Interviewer: A phenylalanine followed by three prolines marks one edge of this site, on a putative pre-16S rRNA nuclease from Opitutus terrae.

The target is: MRCLGIDYGTRRIGLAYGDELGVATPLPALVEADPAKRWQSLLATARQRRVTDLVVGHPLNMDDTAGPKAKEAEAVAARLRTELAGVDVHLVDERLTSYEAEATISKTQRRAVRASGVIDSRAATLILQDFLDQRFPPPLPHPAE

The starting minibinder, 63 residues long, is: PPNLSPEEEDAYEQMEVSADMTAEAIARKGVTLEAVAEVYKKDYPNLSDEQRKKIFEEKLAEL

Structure prediction before any mutation:
């Protein structure tokens, strides 16, 4: 299993990678303002890494309704399913991950890295890690230590 | 880190900002640093194995 986590955006796509080890790692974000080029770069990344699973963030509102960003994520997932044969596409709840991703970067580092897409890739990593934890749960805490 | 080229400094900074999440997951999952090293070698090829290892060791020590 080779998973790619995706935080889809209008200028950047946050990326993360994980496999059967169940550890999500941030990847360099795709930074591209042209939506057609950004889309083709995403497809190329998925094909180059021979992914089996794509994990797309699903930013529902706190009342479980789908706002504009959530509907965009749903459309992205549907499009990926039609354009990448043999790849499973999953929507994963991300309602608090963007805040947590930013909060875990120091303020000095945050200023230096905002344009690079690092925050977006950290958000993608949180999304992917939640997905991997459900499939490859961490060891029980007591006797394994 | 000593005497990095501009490319190495940029790669070191990018990996350093992101490595804390992976270090936390490695510790929590009970896997080894070596098990994830191939992914980081591919995505940060301008750093040596020792530089990448140092970043992870520093982040693991902070947990």
């Amino acid at each position: 299993m080779r998973c790619l986590g995706i935080d889809y955006g209008t200028r950047r796509i946050g990326l993360a990678y994980g496999d059967e080890l169940g550890v999500a790692t941030p990847l360099p974000a795709l930074v591209e303002a042209d939506p057609a080029k950004r889309w083709q770069s995403l497809l190329a990344t998925a094909r180059q890494r021979r992914v089996t699973d794509l994990v797309v963030g699903h930013p529902l509102n706190m009342d479980d309704t789908a706002g504009p960003k959530a509907k965009e994520a749903e459309a992205v997932a549907a499009r990926l399913r039609t354009e990448l044969a043999g790849v499973d596409v999953h929507l994963v709840d991300e309602r608090l991950t963007s805040y947590e991703a930013e909060a875990t970067i120091s303020k000095t580092q945050r200023r230096a890295v905002r344009a690079s897409g690092v925050i977006d890739s950290r958000a993608a990593t949180l999304i992917l890690q939640d997905f991997l934890d459900q499939r490859f749960p961490p060891p029980l805490p007591h006797p394994a230590e | 880190p000593p005497n990095l080229s501009p490319e190495e400094e940029d790669a070191y900074e990018q990996m350093e900002v992101s490595a804390d999440m992976t270090a936390e997951a490695i510790a929590r999952k009970g896997v080894t640093l070596e098990a994830v090293a191939e992914v980081y070698k591919k995505d940060y090829p301008n750093l040596s194995d020792e530089q990448r290892k140092k970043i992870f060791e520093e982040k693991l020590a902070e947990l």

How do they meet?

Designer: The binder's first helix runs past target Pro26, Arg122 and Asp133, reaching that phenylalanine, Phe136. Its second helix covers target Leu21, Val23 and Thr25. Every structure and outcome here is computed rather than measured. Each trial edits the parent, the best binder so far.

Interviewer: What does Val17Met + Met21Tyr + Thr22Met do?

Designer: It ranks worse. In the parent's first helix, Val17 and Met21 meet a patch including target Val118 and Arg122, while Thr22 only grazes the target. Larger side chains may crowd this face, but the variant has no reliable placement to confirm that.

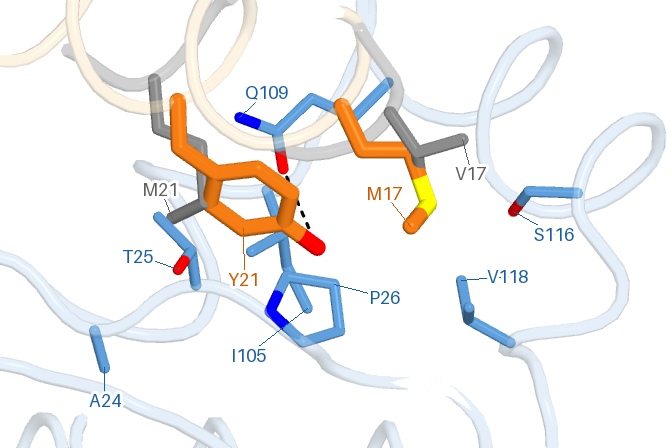
Val17Met + Met21Tyr, with the old binder overlaid on the new pose: old side chains gray, new orange, and target residues, including Pro26 and Val118, blue. Here and below, any dashes link polar atoms that lie close in one sampled model; some don't hold up in repeat predictions, and the text doesn't count them.

Interviewer: And Arg28Asp + Lys29Asp?

Designer: The predicted effect is negative. Both original residues, at the first helix's end, form salt bridges with target Asp133. Aspartates would plausibly repel it, although the new pose is uncertain.

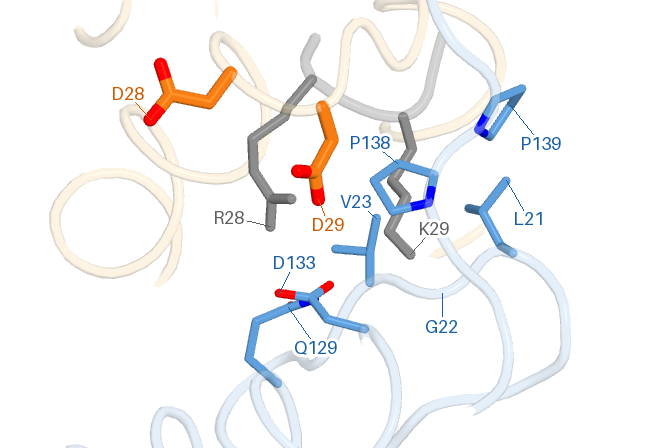
Arg28Asp + Lys29Asp with target Gly22, Asp133 and Pro138.

Interviewer: What about Gln14Arg + Ser18Ala + Ala25Asn?

Designer: This ranks better and becomes the parent. Along the first helix, Arg14 gains contact with target Ser116, Ala18 stays against target Pro26, and position 25 trades target Val23 for Gln129, a reasonable neighbor for a polar amide. Binder Asp20 loses its salt bridge to target Arg122. No single edit can take the credit.

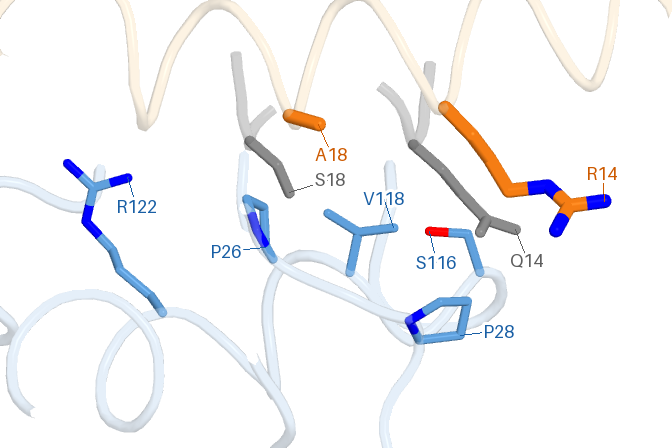
Gln14Arg + Ser18Ala with target Pro26 and Ser116.

Interviewer: How does Lys29Val + Val31Tyr + Lys42Glu fare?

Designer: It is far less likely to bind, by the model. Valine loses Lys29's salt bridge and its hydrogen bonds to the target backbone at Gly22 and Phe136. New bonds from binder Tyr31 to target Leu21, and binder Glu42 to target Arg2, apparently cannot compensate.

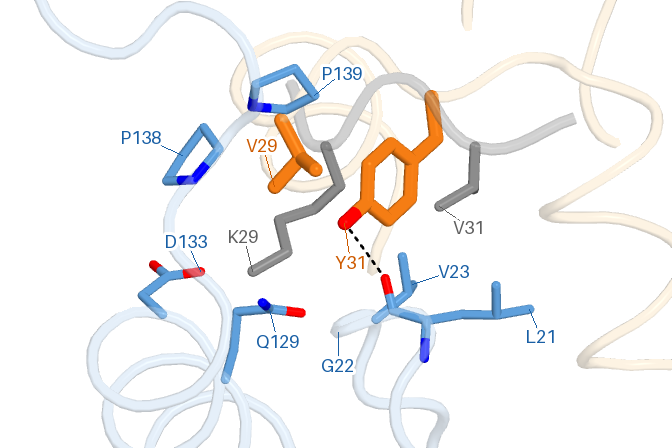
Lys29Val + Val31Tyr with target Leu21, Gly22 and Asp133.

Interviewer: And Met21Gln + Arg28Tyr + Lys29Tyr?

Designer: That ranks far worse. The edits remove both positive partners of target Asp133 and make the side chain against target Pro26 polar. Either could matter, but no dependable pose emerges.

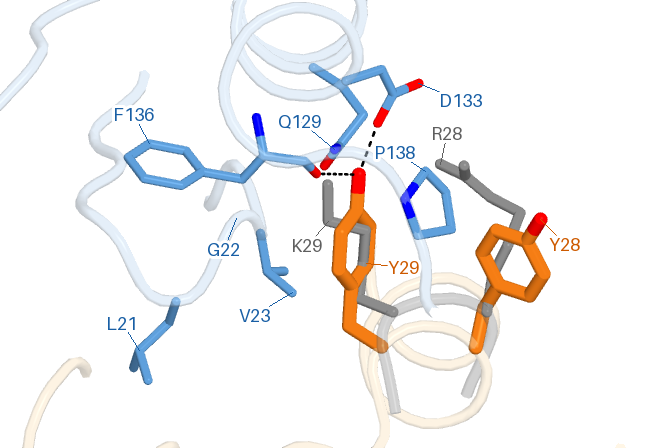
Arg28Tyr + Lys29Tyr with target Asp133 and Phe136.

Interviewer: What happens with Met21Tyr + Arg28Glu + Lys29Val?

Designer: The predicted effect is strongly negative. The binder shifts, and Tyr21 keeps target Arg122 but loses Pro26. Glu28 finds no steady partner, and Val29 retains only target Val23. Both salt bridges to target Asp133 disappear.

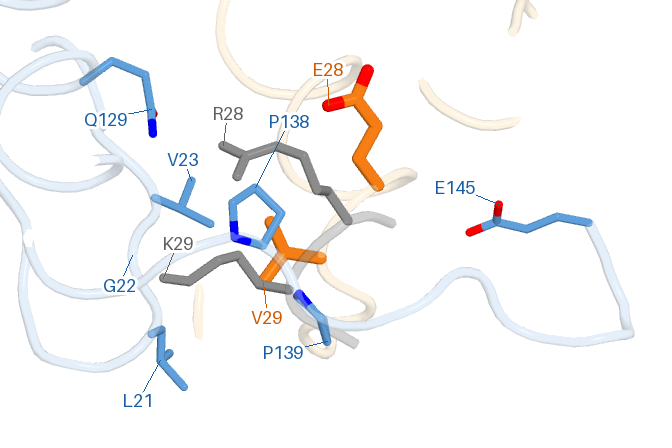
Arg28Glu + Lys29Val with target Val23 and Pro138.

Interviewer: What about Asn25Gln + Tyr40Arg?

Designer: It is computed to be highly unfavorable. Gln25 still meets target Gln129, and Arg40, on the second helix, keeps target Thr25 and adds a hydrogen bond to it. Binder Val31 loses target Val23, but the contacts do not explain so large a drop.

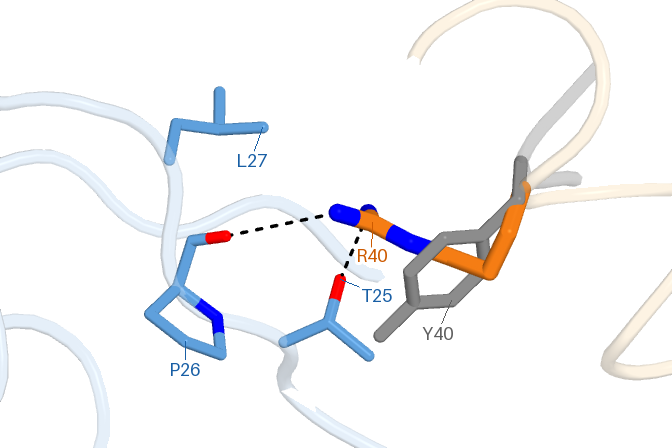
Tyr40Arg with target Thr25, Pro26 and Leu27.

Interviewer: And Arg14Thr + Lys29Trp + Asp43Glu?

Designer: The design ranks worse. Position 14 moves from target Ser116 to Val118, and Glu43 preserves the salt bridge to target Arg49. Trp29 spreads over the target's prolines but gives up the bonds to target Asp133 and Phe136, suggesting that broader contact cannot replace them.

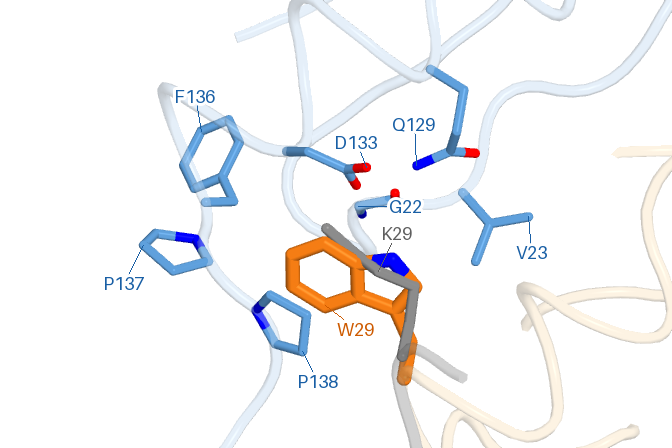
Lys29Trp with target Asp133, Phe136, Pro137 and Pro138.

Interviewer: How about Arg28Asn + Tyr40Asn?

Designer: Binding is less likely, by the model. Asn28 loses the salt bridge to target Asp133, and Asn40 scarcely reaches target Thr25, where the ring rests in the parent. Asparagine may be too short at both positions.

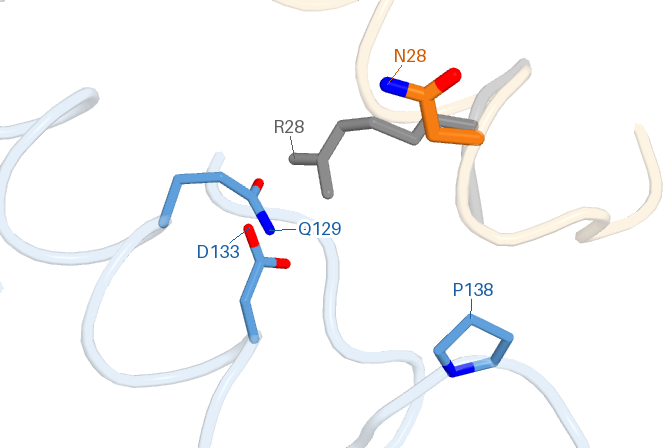
Arg28Asn with target Gln129, Asp133 and Pro138.

Interviewer: What comes of Val17His + Met21Phe + Asn25Ala?

Designer: The combination is computed to be unfavorable. His17 loses target Val118, while Phe21 gains it. Ala25 returns from target Gln129 to Val23. These exchanges leave the cause unclear.

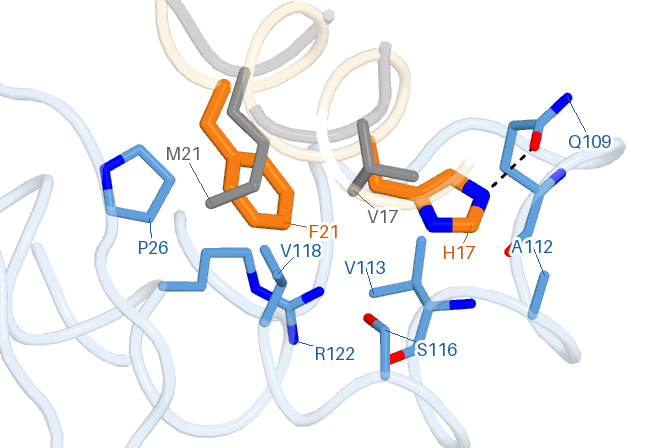
Val17His + Met21Phe with target Pro26, Val113 and Val118.

Interviewer: And Lys29Ala + Ala35Thr + Val36Leu?

Designer: It ranks worse. On the second helix, Thr35 keeps target Leu21, while Leu36 loses valine's faint contact there. Alanine makes none of Lys29's polar bonds, a likely cost, and binder Val31 also leaves target Leu21 and Val23.

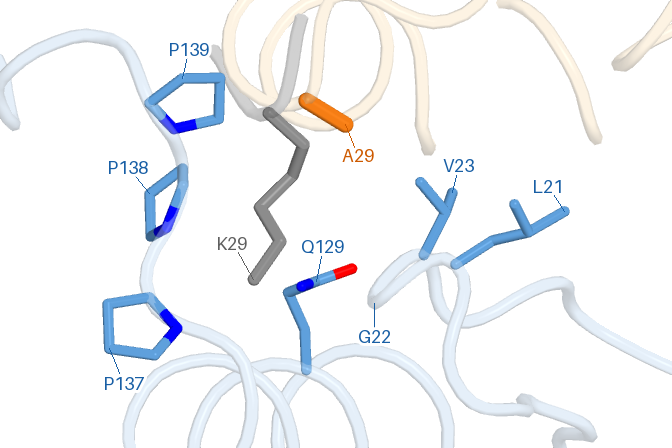
Lys29Ala with target Leu21, Gly22 and Val23.

Interviewer: What does Arg14Glu + Lys29Arg + Tyr44Arg do?

Designer: Its predicted effect is negative. Arg29 preserves lysine's polar bonds but loses target Val23, as does binder Val31. Glu14 trades target Ser116 for Val118, and Arg44, in a loop, only brushes the target. Lysine's shape may matter alongside its charge, though the other edits could be responsible.

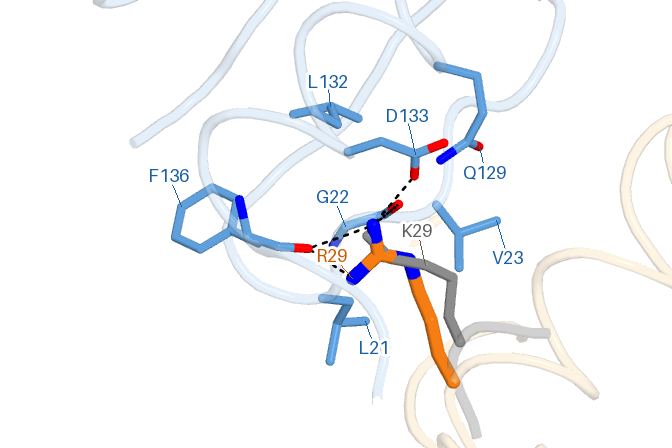
Lys29Arg with target Gly22, Val23, Asp133 and Phe136.

Interviewer: And Glu9Arg + Asp20Glu + Lys53Leu?

Designer: This is computed to be favorable, and all three edits join the parent. Position 20 exchanges a hydrogen bond to target Gln109 for contact with Thr108. Positions 9 and 53 have no steady target contact before or after. Binder Glu13 gains a salt bridge to target Arg114, which may contribute.

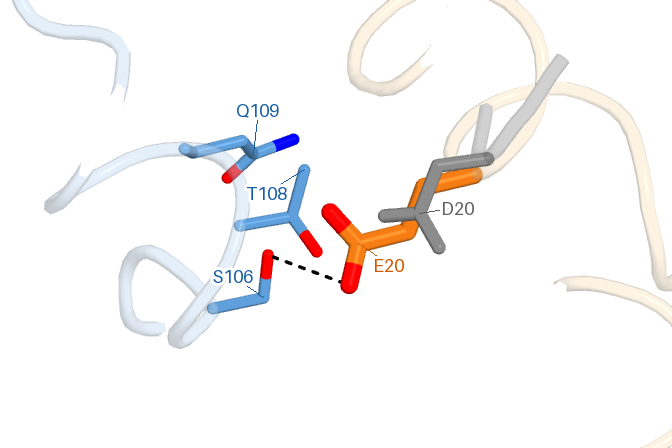
Asp20Glu with target Ser106, Thr108 and Gln109.

Interviewer: How does Asn25Leu + Lys59Tyr fare?

Designer: It ranks far worse than the new parent. Leu25 keeps target Gln129 and adds Tyr99, while Tyr59, on the third helix, removes a positive charge near target Arg111. Neither looks harmful, but leucine cannot hydrogen-bond through its side chain and may suit this polar spot poorly.

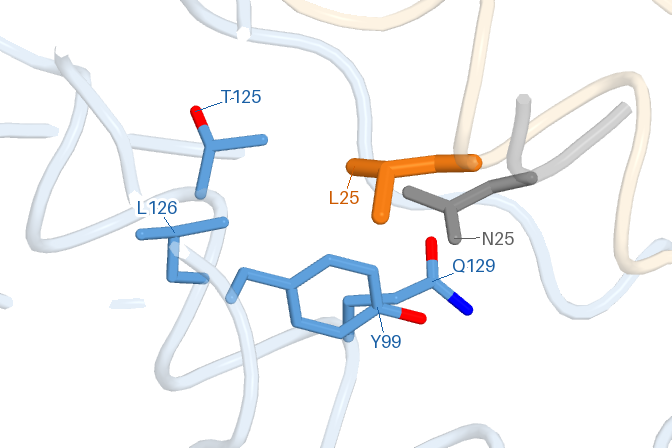
Asn25Leu with target Tyr99 and Gln129.

Interviewer: What about Arg14Met + Ala18Met + Lys29Met?

Designer: By the model, it is much less likely to bind. The pose shifts, with Met14 leaving target Ala115 for Pro28 and Val118, and Met18 staying on target Pro26. Met29 retains lysine's nonpolar contacts but none of its polar bonds, which again points to the charged tip.

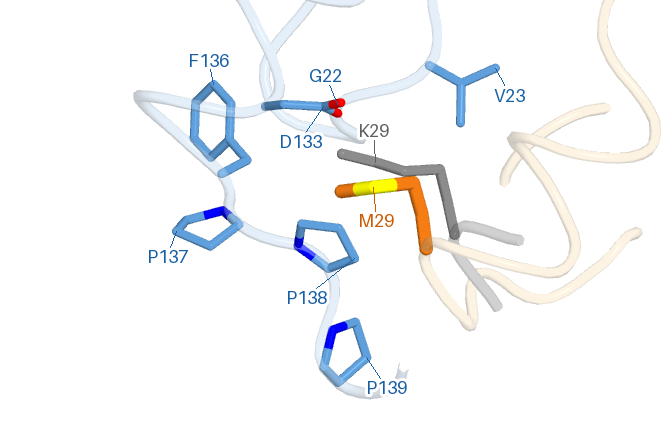
Lys29Met with target Gly22, Asp133 and Phe136.

Interviewer: And Asn25Leu + Tyr44Met?

Designer: The predicted effect is strongly negative. Leu25 still touches target Gln129, and Met44 loses only a glancing contact with target Val118. Two large drops now share Asn25Leu, making it suspect, although neither trial isolates it.

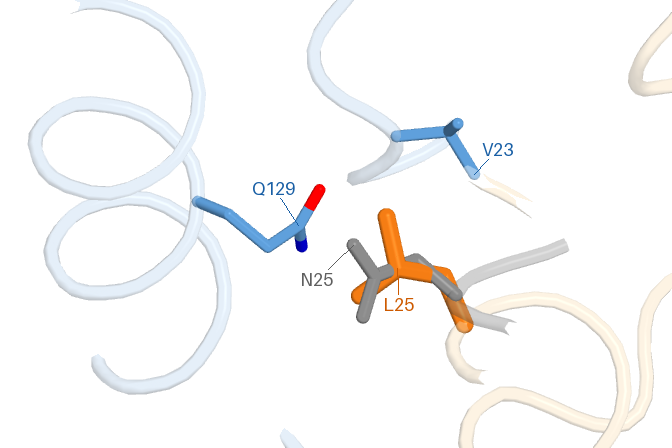
Asn25Leu with target Val23 and Gln129.

Interviewer: What happens with Tyr40Phe + Phe56Leu?

Designer: It ranks better, and both edits are kept. Phe40 rests on target Thr25 as tyrosine does, so the hydroxyl appears dispensable. Position 56, on the third helix, has no steady target contact either way, and binder Glu13 loses its salt bridge while binder Lys59 no longer lies near target Arg111. The contacts do not clearly explain the gain.

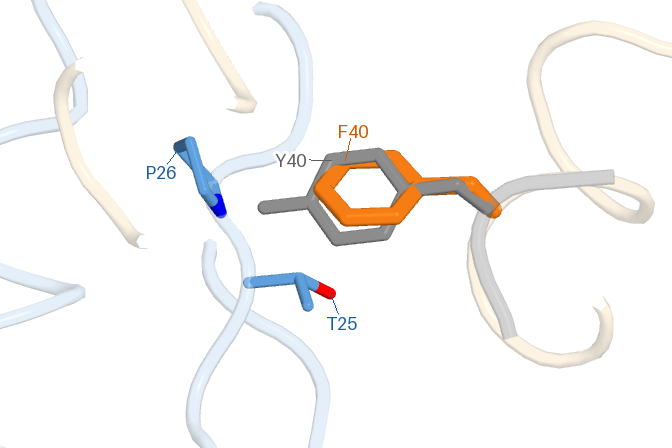
Tyr40Phe with target Thr25 and Pro26.

Interviewer: Which design is best overall?

Designer: That one, which ranks far better than the start. It carries Glu9Arg + Gln14Arg + Ser18Ala + Asp20Glu + Ala25Asn + Tyr40Phe + Lys53Leu + Phe56Leu, and its interface is predicted with confidence.

Its sequence is: PPNLSPEERDAYERMEVAAEMTAENIARKGVTLEAVAEVFKKDYPNLSDEQRLKILEEKLAEL

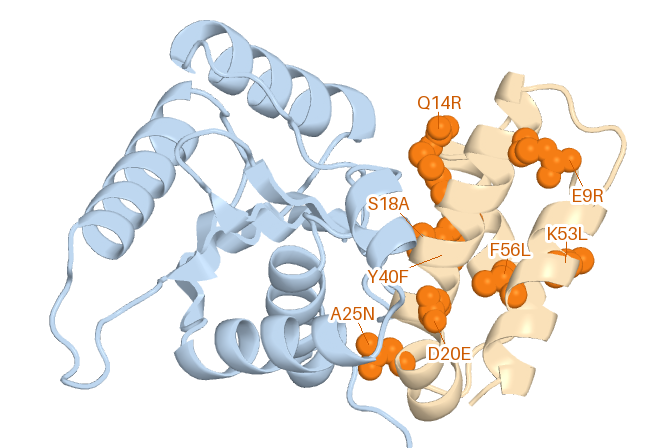
The final complex, target pale blue and binder pale orange, with side chains that differ from the start as orange spheres.

Interviewer: So what does this target want from a binder?

Designer: The predictions favor positive side chains, Arg28 and Lys29, beside target Asp133, with the lysine also bonding to the target backbone at Gly22 and Phe136. Every trial replacing either ranks worse, though always with accompanying edits.

They also favor nonpolar contacts along the first helix: Val17 on target Ile119, Ala18 on target Pro26, and flexible Met21 among target Pro26, Val118, Ile119 and Arg122. Farther along, binder Val31 and Ala35 cover target Leu21, binder Val39 meets target Tyr17, and binder Asp43 pairs with target Arg49. A small amide, Asn25, seems to suit target Gln129, and an aromatic ring, Phe40, target Thr25.

The predictions argue against acidic or uncharged replacements at binder positions 28 and 29, larger side chains at 25, aromatic or polar replacements at 21, and giving up the ring at 40.